User: What are the two sequences?

Reply: The target, an LprI family lysozyme inhibitor protein from Methylophaga: MRKTVLVMMGMGLISSIAHAESETHPCQSASDEKSMYDCLQQELKQAETKLSDVYDRLETRYKEDASELMDNPSQADYLAKAQDAWHQYRQTSCDFETYESRTGTGFGSIYTACLLEKTQQRTNYLQWFVDNP

The starting minibinder, 78 residues long: DEDDLSDEEIREELREFMRRYRAAQAGDDDDDDDDFNALDYVRAQILLRQYRRQNPPSQLPPDVQAAYNVVRRYYENQ

Predicted starting complex, target first:
């Protein structure tokens, strides 16, 4: 009586502009440095919002667990400490990684791209815990 | 996730950067240099850092190494 749900590929209209993949990195199509910087700043803001949402979901879950278990320190406490350390890591790592460009053309974009990359990495890392309770 | 190109995609973009760079060096109508400009170096630098993140310290492939040398020289002279 059970229907085998066949894997339906929700491939909406994907394949069409395939070769655009070589140029479609979000901000690579910007036509000047100001536009690239503004694009990267917007992407960073969106990435920071996603990170905040994922972090808040984990924090809520772990605080509920802690209230039942009466743990001190709780997993929520360790999450908060890890996040504080990560914020410092993002800043200092990007200072280090972008050092060779720091006085050059487009440094604002280069630095913002570094922050964005690390923010997305952190979001993906925390998302795994959301998905695997 | 759209910002994480695969190694192959990054290398293709860096090869395109090198083709454009070499054309600009050989293209001697000075007025056409506007199409290869500071933005191209910024793009290449961002891609090179992403490549290094995905590929921990090792000998760079020749196409990546060539782009790295060009971008490094540009920024050393800024």
């Amino acid at each position: 009586m059970r229907k085998t749900v066949l894997v339906m590929m929700g491939m909406g209209l994907i394949s069409s502009i395939a070769h655009a993949e070589s140029e479609t990195h979000p901000c690579q199509s910007a036509s000047d440095e100001k536009s690239m910087y503004d694009c990267l700043q917007q992407e960073l803001k969106q990435a920071e919002t996603k990170l905040s949402d994922v972090y808040d979901r984990l924090e809520t879950r772990y605080k509920e667990d802690a209230s039942e278990l009466m743990d001190n320190p709780s997993q929520a406490d360790y999450l908060a400490k890890a996040q504080d350390a990560w914020h410092q890591y993002r800043q200092t790592s990007c200072d280090f990684e972008t050092y060779e460009s720091r006085t050059g053309t487009g440094f604002g974009s280069i630095y913002t791209a570094c922050l964005l990359e690390k923010t997305q990495q952190r979001t993906n890392y925390l998302q795994w815990f959301v998905d695997n309770p | 996730d759209e910002d994480d190109l695969s190694d192959e995609e990054i290398r293709e973009e860096l090869r395109e950067f090198m083709r454009r760079y070499r054309a600009a060096q050989a293209g001697d109508d000075d007025d056409d240099d506007d199409d290869f400009n500071a933005l191209d170096y910024v793009r290449a630098q961002i891609l090179l850092r992403q490549y290094r993140r995905q590929n921990p310290p090792s000998q760079l492939p020749p196409d990546v190494q060539a782009a790295y040398n060009v971008v490094r020289r540009y920024y050393e002279n800024q």

User: Where is the site?

Reply: It is a mostly helical surface, drawn from the target's His25 to Glu43 and Glu97 to Gln121. The starting binder has no reliable placement on the target. Every structure and binding outcome here is computed, not measured. Each round is compared with the parent, the best design so far.

User: How would binding shift if the binder took on aspartate 1 to serine?

Reply: It would probably not shift. This removes a charge from the N-terminal loop, but neither version docks convincingly. The parent stays.

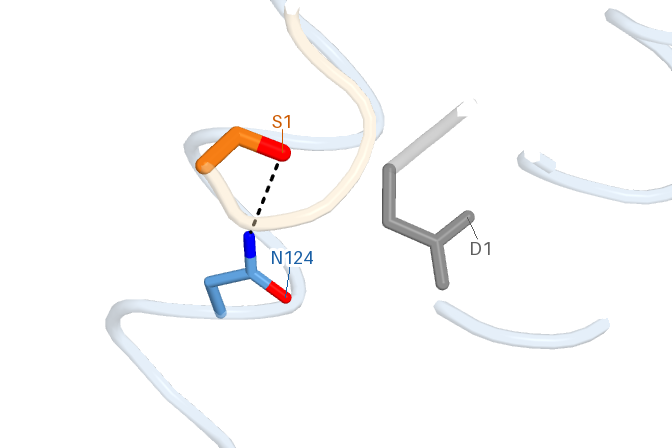
Aspartate 1 to serine, overlaid near target Asn124, with the old side chain gray, the new orange and target residues blue. The close-ups each come from a single predicted structure, whose polar contacts are dashed; some don't hold up in repeat predictions, and the text doesn't count them.

User: Could glutamate 13 to alanine, leucine 47 to alanine, glutamine 50 to leucine and tyrosine 74 to lysine give a tighter hold?

Reply: No, a looser hold is predicted, so they are dropped. They span all three binder helices, and without a dependable pose, no contacts explain the decline.

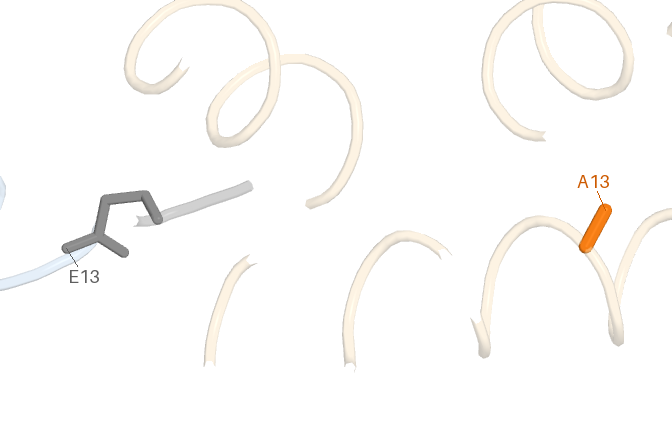
Glutamate 13 to alanine, overlaid, with no target residue close enough to draw.

User: Is binding better after glutamate 2 to aspartate, tyrosine 74 to arginine and tyrosine 75 to phenylalanine, or not?

Reply: Not. It's predicted to be worse, and the parent stays. The first shortens an acidic loop side chain and the others alter helix 3, but the placement is still too uncertain to show why.

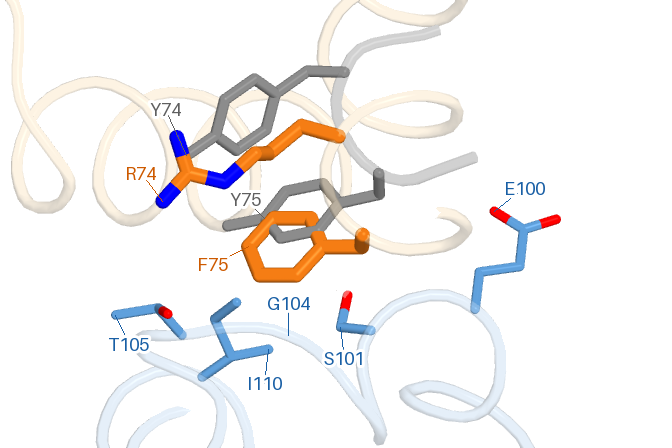
Tyrosine 74 to arginine and tyrosine 75 to phenylalanine, near target Glu100, Ser101 and Gly104.

User: How would binding shift with aspartate 1 to serine, valine 42 to threonine and glutamine 50 to threonine?

Reply: It would probably strengthen, and this becomes the parent. A credible pose appears. In helix 2, Thr42 hydrogen-bonds to target Glu33 and rests against Gly106 and Ile110, while Thr50 hydrogen-bonds to target Glu117. Threonine keeps valine's shape but adds a hydroxyl, which may suit these acidic neighbours. Ser1 has no lasting contact and did little alone, pointing to the threonines without separating them.

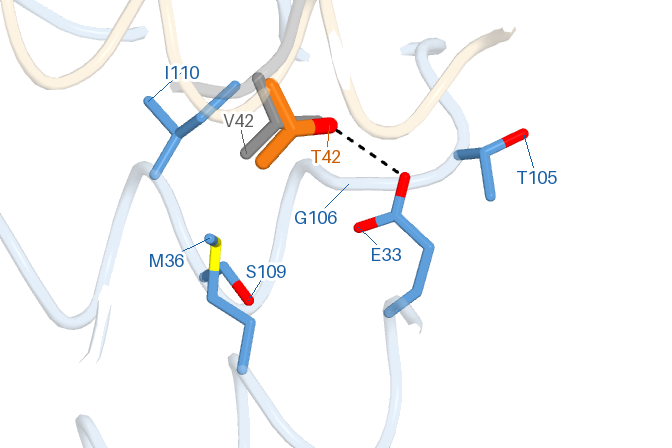
Valine 42 to threonine, near target Glu33, Gly106 and Ile110.

User: Could arginine 43 to asparagine and arginine 49 to tyrosine tighten the hold?

Reply: No, the predicted hold is far looser, and both are rejected. In the parent's helix 2, Arg43 hydrogen-bonds to the backbone of target Gln28 and Ala30 and lies against Met36. Arg49 forms a salt bridge with target Glu97. The variant has no trustworthy pose. Asparagine may be too short to replace Arg43, but either substitution could be responsible.

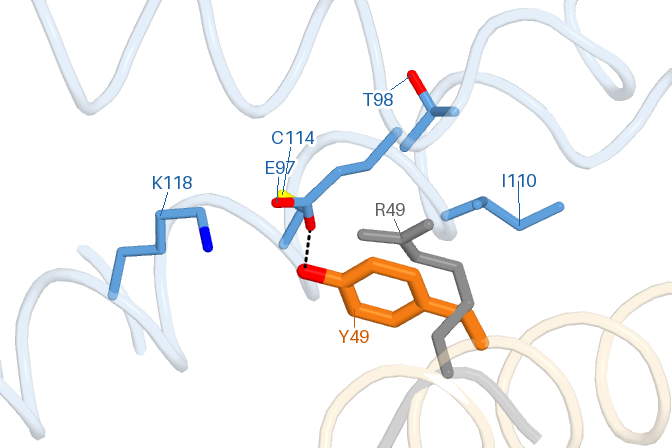
Arginine 49 to tyrosine, near target Glu97, Thr98 and Cys114.

User: Is binding better after aspartate 3 to valine, or not?

Reply: Not better; about unchanged in the prediction, so the parent stays. Asp3, in the N-terminal loop, sits near the like charge of target Glu43, whereas Val3 leans on target Glu117. Binder Leu39 gains a backbone hydrogen bond, but Leu5 and Leu47 lose contacts, perhaps cancelling the benefit.

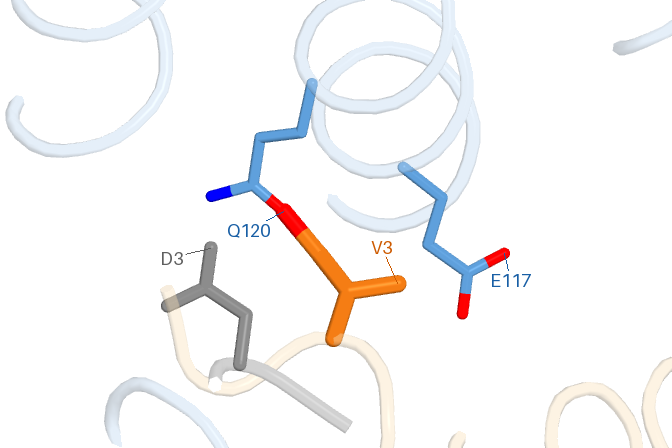
Aspartate 3 to valine, overlaid near target Glu117 and Gln120.

User: How would binding shift with threonine 42 to leucine and arginine 43 to tyrosine?

Reply: It would likely weaken sharply, so neither is kept. The pose becomes unreliable. Leucine cannot make Thr42's hydrogen bond to target Glu33, and tyrosine is a poor mimic of the arginine that reaches the target backbone. Either loss could matter.

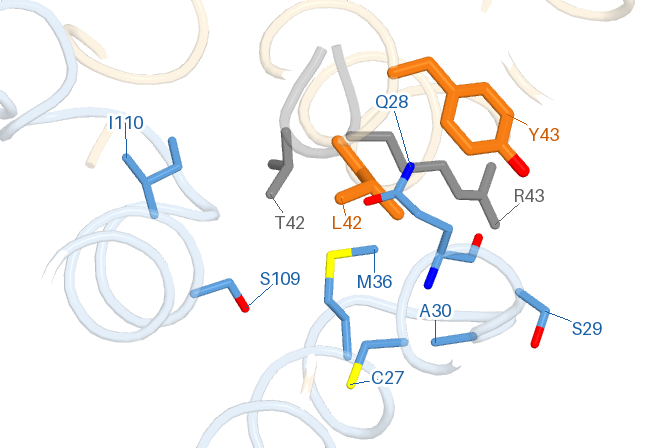
Threonine 42 to leucine and arginine 43 to tyrosine, overlaid near target Gln28, Met36 and Ile110.

User: Could glutamate 2 to aspartate, leucine 5 to phenylalanine, alanine 38 to valine and leucine 39 to aspartate give a tighter hold?

Reply: No, a much looser hold is expected, and the parent stays. No convincing pose remains. The parent's Leu5 touches target Thr24 and His25, and its Leu39, in helix 2, nestles against target Ser31, Asp32, Glu33 and Met36. An aspartate beside those two acids plausibly meets repulsion, though it is not tested alone.

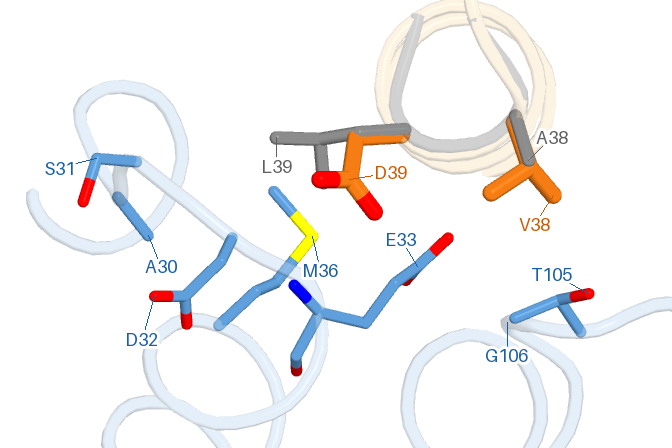
Alanine 38 to valine and leucine 39 to aspartate, overlaid near target Asp32, Glu33 and Met36.

User: Is binding better after alanine 38 to serine, or not?

Reply: Better, yes, by prediction, and it is carried forward. Ala38, in the loop before helix 2, only grazes target Glu33 and Thr105. Serine hydrogen-bonds to the first and sits against the second, and binder Leu39 gains a backbone hydrogen bond to that same glutamate. A small hydroxyl-bearing side chain seems to suit this spot.

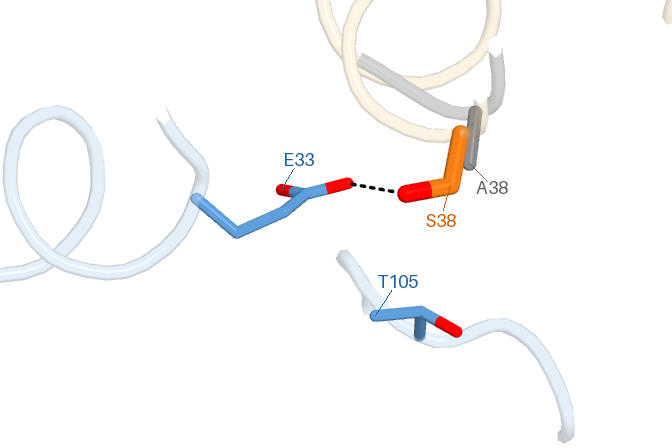
Alanine 38 to serine, beside target Glu33 and Thr105.

User: How would binding shift with arginine 49 to leucine?

Reply: It would probably strengthen, and Leu49 joins the parent. Arginine's salt bridge and hydrogen bond to target Glu97 give way to leucine resting on Thr98. Binder Gln45 and Arg53 gain contact with target Ser101 and Cys114, respectively, while Ser38 and Arg43 each lose a contact. A compact nonpolar side chain may help helix 2 settle.

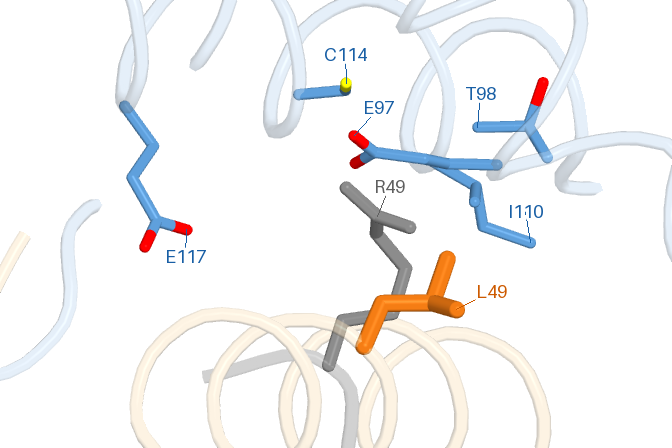
Arginine 49 to leucine, near target Glu97, Thr98 and Cys114.

User: Could aspartate 3 to valine and glutamine 54 to arginine tighten the hold?

Reply: Yes, a tighter hold is predicted, and both are kept. Where Asp3 only brushes the target, Val3 fits against its Ala113, Leu116 and Glu117. Arg54, in helix 2, forms a salt bridge with target Glu117, where glutamine has no stable contact. Binder Ser1 gains hydrogen bonds to target Glu43, while Thr50 loses its own to Glu117. Val3 alone was neutral in an earlier parent, so the gain may come from Arg54 or the combination.

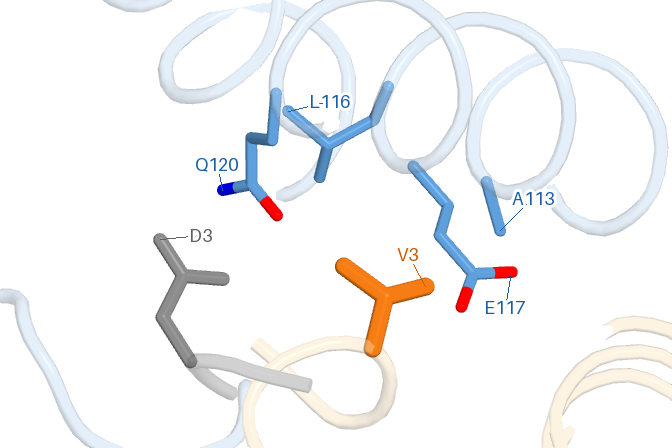
Aspartate 3 to valine, overlaid near target Ala113, Leu116 and Glu117.

User: Is binding better after serine 1 to tryptophan, valine 3 to histidine, glutamine 45 to leucine and arginine 53 to tyrosine, or not?

Reply: Not. It's modelled as far worse, and the set is discarded. Trp1 gains contacts around target Gln28, but His3 loses valine's contact with target Ala113 and Glu117. In helix 2, Leu45 gives up hydrogen bonds to target Glu100 and Ser101, and Tyr53 loses arginine's salt bridges to target Glu97 and Glu117. Those bridges are a plausible cost, though not an isolated one.

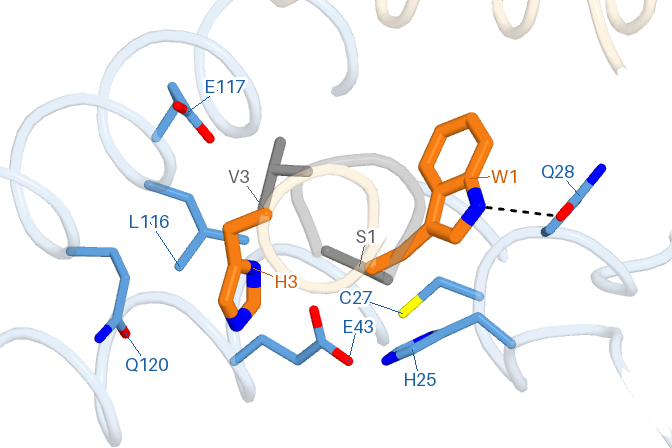
Serine 1 to tryptophan and valine 3 to histidine, overlaid near target Gln28, Glu43 and Leu116.

User: How would binding shift with serine 1 to asparagine, aspartate 4 to serine and serine 38 to leucine?

Reply: It would likely weaken, so the parent stays. Asn1 still hydrogen-bonds to target Glu43, but Ser4 loses aspartate's hydrogen bond to target Gln120, and Leu38 loses serine's to target Glu33. The latter fits the earlier benefit of Ser38, without proving it is the cause.

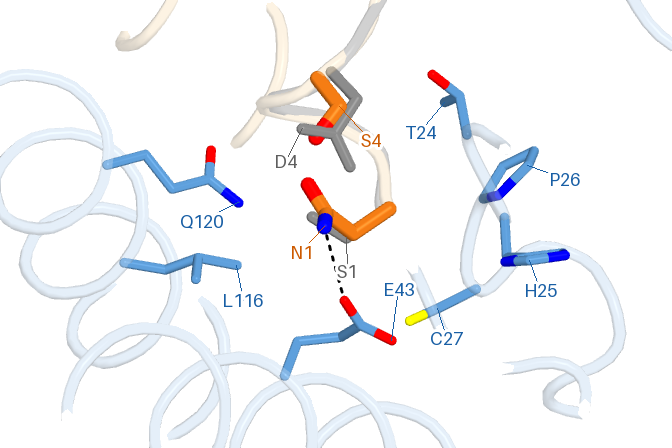
Serine 1 to asparagine and aspartate 4 to serine, near target His25, Glu43 and Gln120.

User: Could aspartate 35 to proline, glutamine 45 to methionine, proline 57 to glycine and alanine 66 to glutamate give a tighter hold?

Reply: Yes, the computed hold is tighter, and all four enter the parent. Met45 keeps glutamine's packing against target Ser101 and Ile110 but drops its hydrogen bonds, while binder Tyr68 gains one to target Glu100. A flexible nonpolar chain may suit that isoleucine. The other three, in loops and helix 3, make no lasting target contact but could affect the fold, so the credit stays undivided.

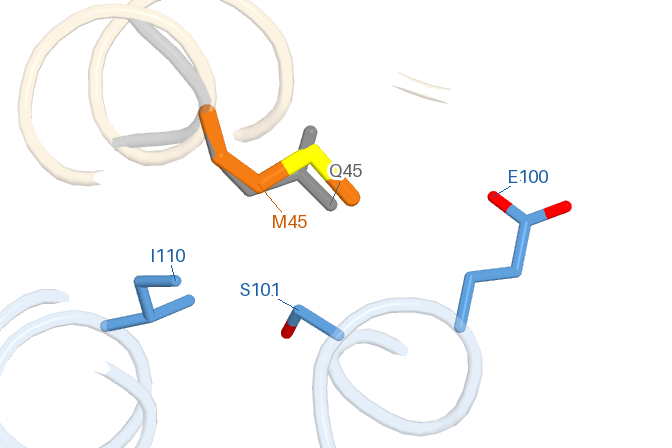
Glutamine 45 to methionine, near target Glu100, Ser101 and Ile110.

User: Is binding better after glutamate 13 to phenylalanine, isoleucine 46 to valine and tyrosine 75 to arginine, or not?

Reply: Not. It's predicted to be much worse, and none is kept. The pose loses its certainty. The parent's Glu13 hardly reaches the target, but Ile46 in helix 2 fits against target Ser109, Ile110 and Ala113, and Tyr75 in helix 3 covers target Ser101 and Gly104. A smaller side chain or a lost ring could loosen that packing.

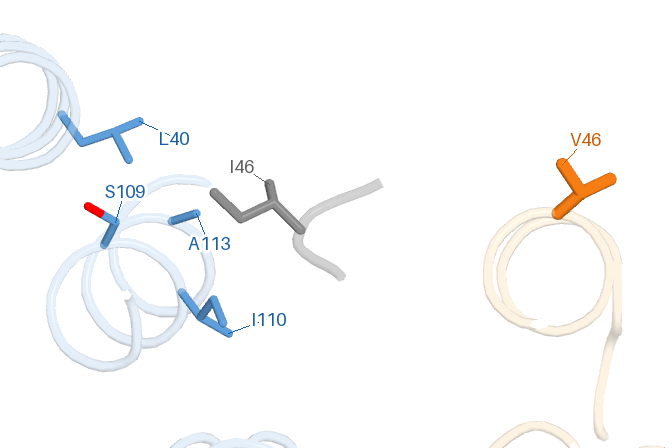
Isoleucine 46 to valine, overlaid near target Ser109, Ile110 and Ala113.

User: How would binding shift with serine 1 to leucine, valine 3 to asparagine, aspartate 4 to lysine and threonine 42 to lysine?

Reply: It would likely weaken greatly, leaving the parent in place. The variant has no dependable pose. These substitutions remove Val3's nonpolar surface and side chains that hydrogen-bond to target Glu43, Gln120 and Glu33. Lysine may also be too long for Thr42's place beside target Gly106.

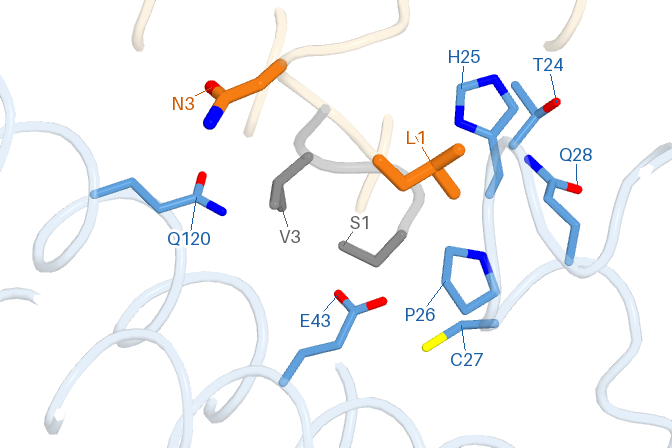
Serine 1 to leucine and valine 3 to asparagine, overlaid near target Cys27, Glu43 and Gln120.

User: Could leucine 49 to arginine tighten the hold?

Reply: No, a looser hold is predicted, so leucine stays. Arg49 still touches target Thr98 and regains its salt bridge to Glu97, but binder Arg54 loses its bridge to target Glu117. The swap favors leucine in both directions, suggesting that a salt bridge can cost more elsewhere than it earns.

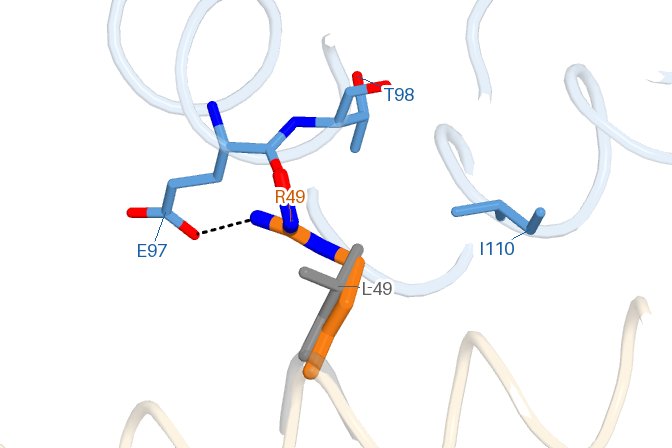
Leucine 49 to arginine, near target Glu97, Thr98 and Ile110.

User: Is binding better after glutamate 2 to leucine, valine 3 to tryptophan, serine 38 to lysine and leucine 49 to methionine, or not?

Reply: Not. It's expected to be far worse, and the parent stays. The N-terminal loop rearranges: Leu2 meets target Leu116, Trp3 moves to target Cys27 and Gln28, and Ser1 loses its bonds to target Glu43. Lys38 lacks serine's bond to target Glu33, and Met49 touches target Glu97 instead of Thr98. Any of these could contribute.

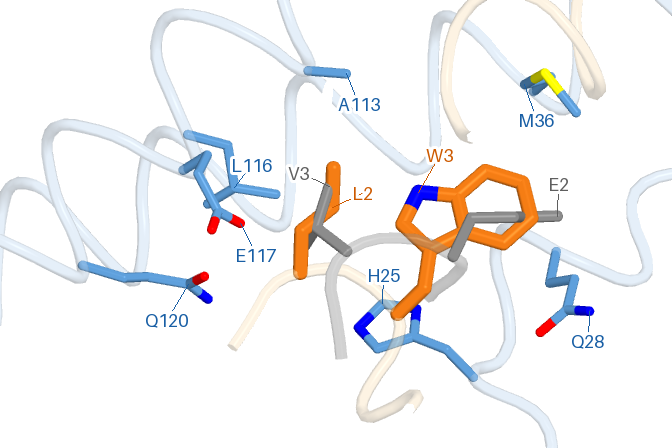
Glutamate 2 to leucine and valine 3 to tryptophan, overlaid near target Gln28, Leu116 and Gln120.

User: Which design comes out best overall?

Reply: The parent formed in round 14, with a confidently modelled interface and far better predicted binding than the start: SEVDLSDEEIREELREFMRRYRAAQAGDDDDDDDPFNSLDYTRAMILLLTYRRRNPGSQLPPDVQEAYNVVRRYYENQ

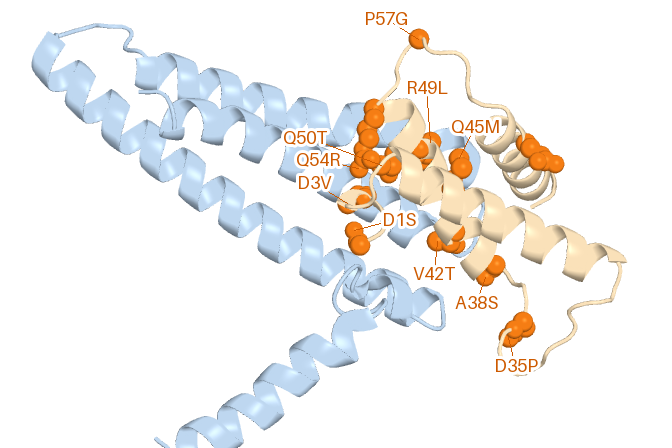
The final complex, with the target pale blue, the binder pale orange and side chains that differ from the start as orange spheres.

User: What does this target want from a binder?

Reply: The predictions favor an interface built on helix 2, with nonpolar Leu39, Met45, Ile46 and Leu49 against target Met36, Ile110, Ala113 and Thr98. Around that core, they favor small hydroxyl side chains at binder positions 38 and 42 for target Glu33, Arg43 for the backbone near target Gln28, and Arg53 and Arg54 for target Glu97 and Glu117.

At the edges, binder Ser1 bonds to target Glu43, Val3 fits against target Leu116, and Asp4 bonds to target Gln120. From helix 3, Tyr68 and Arg72 engage target Glu100, and Tyr75 covers target Gly104.

The clearest evidence, from single substitutions, favors serine over alanine at 38 and leucine over arginine at 49. More tentatively, because they come from grouped substitutions, the predictions argue against bulky residues at binder positions 1, 3, 38 and 42, an acid at 39, a smaller residue at 46, and replacing Arg43, Arg53 or Tyr75.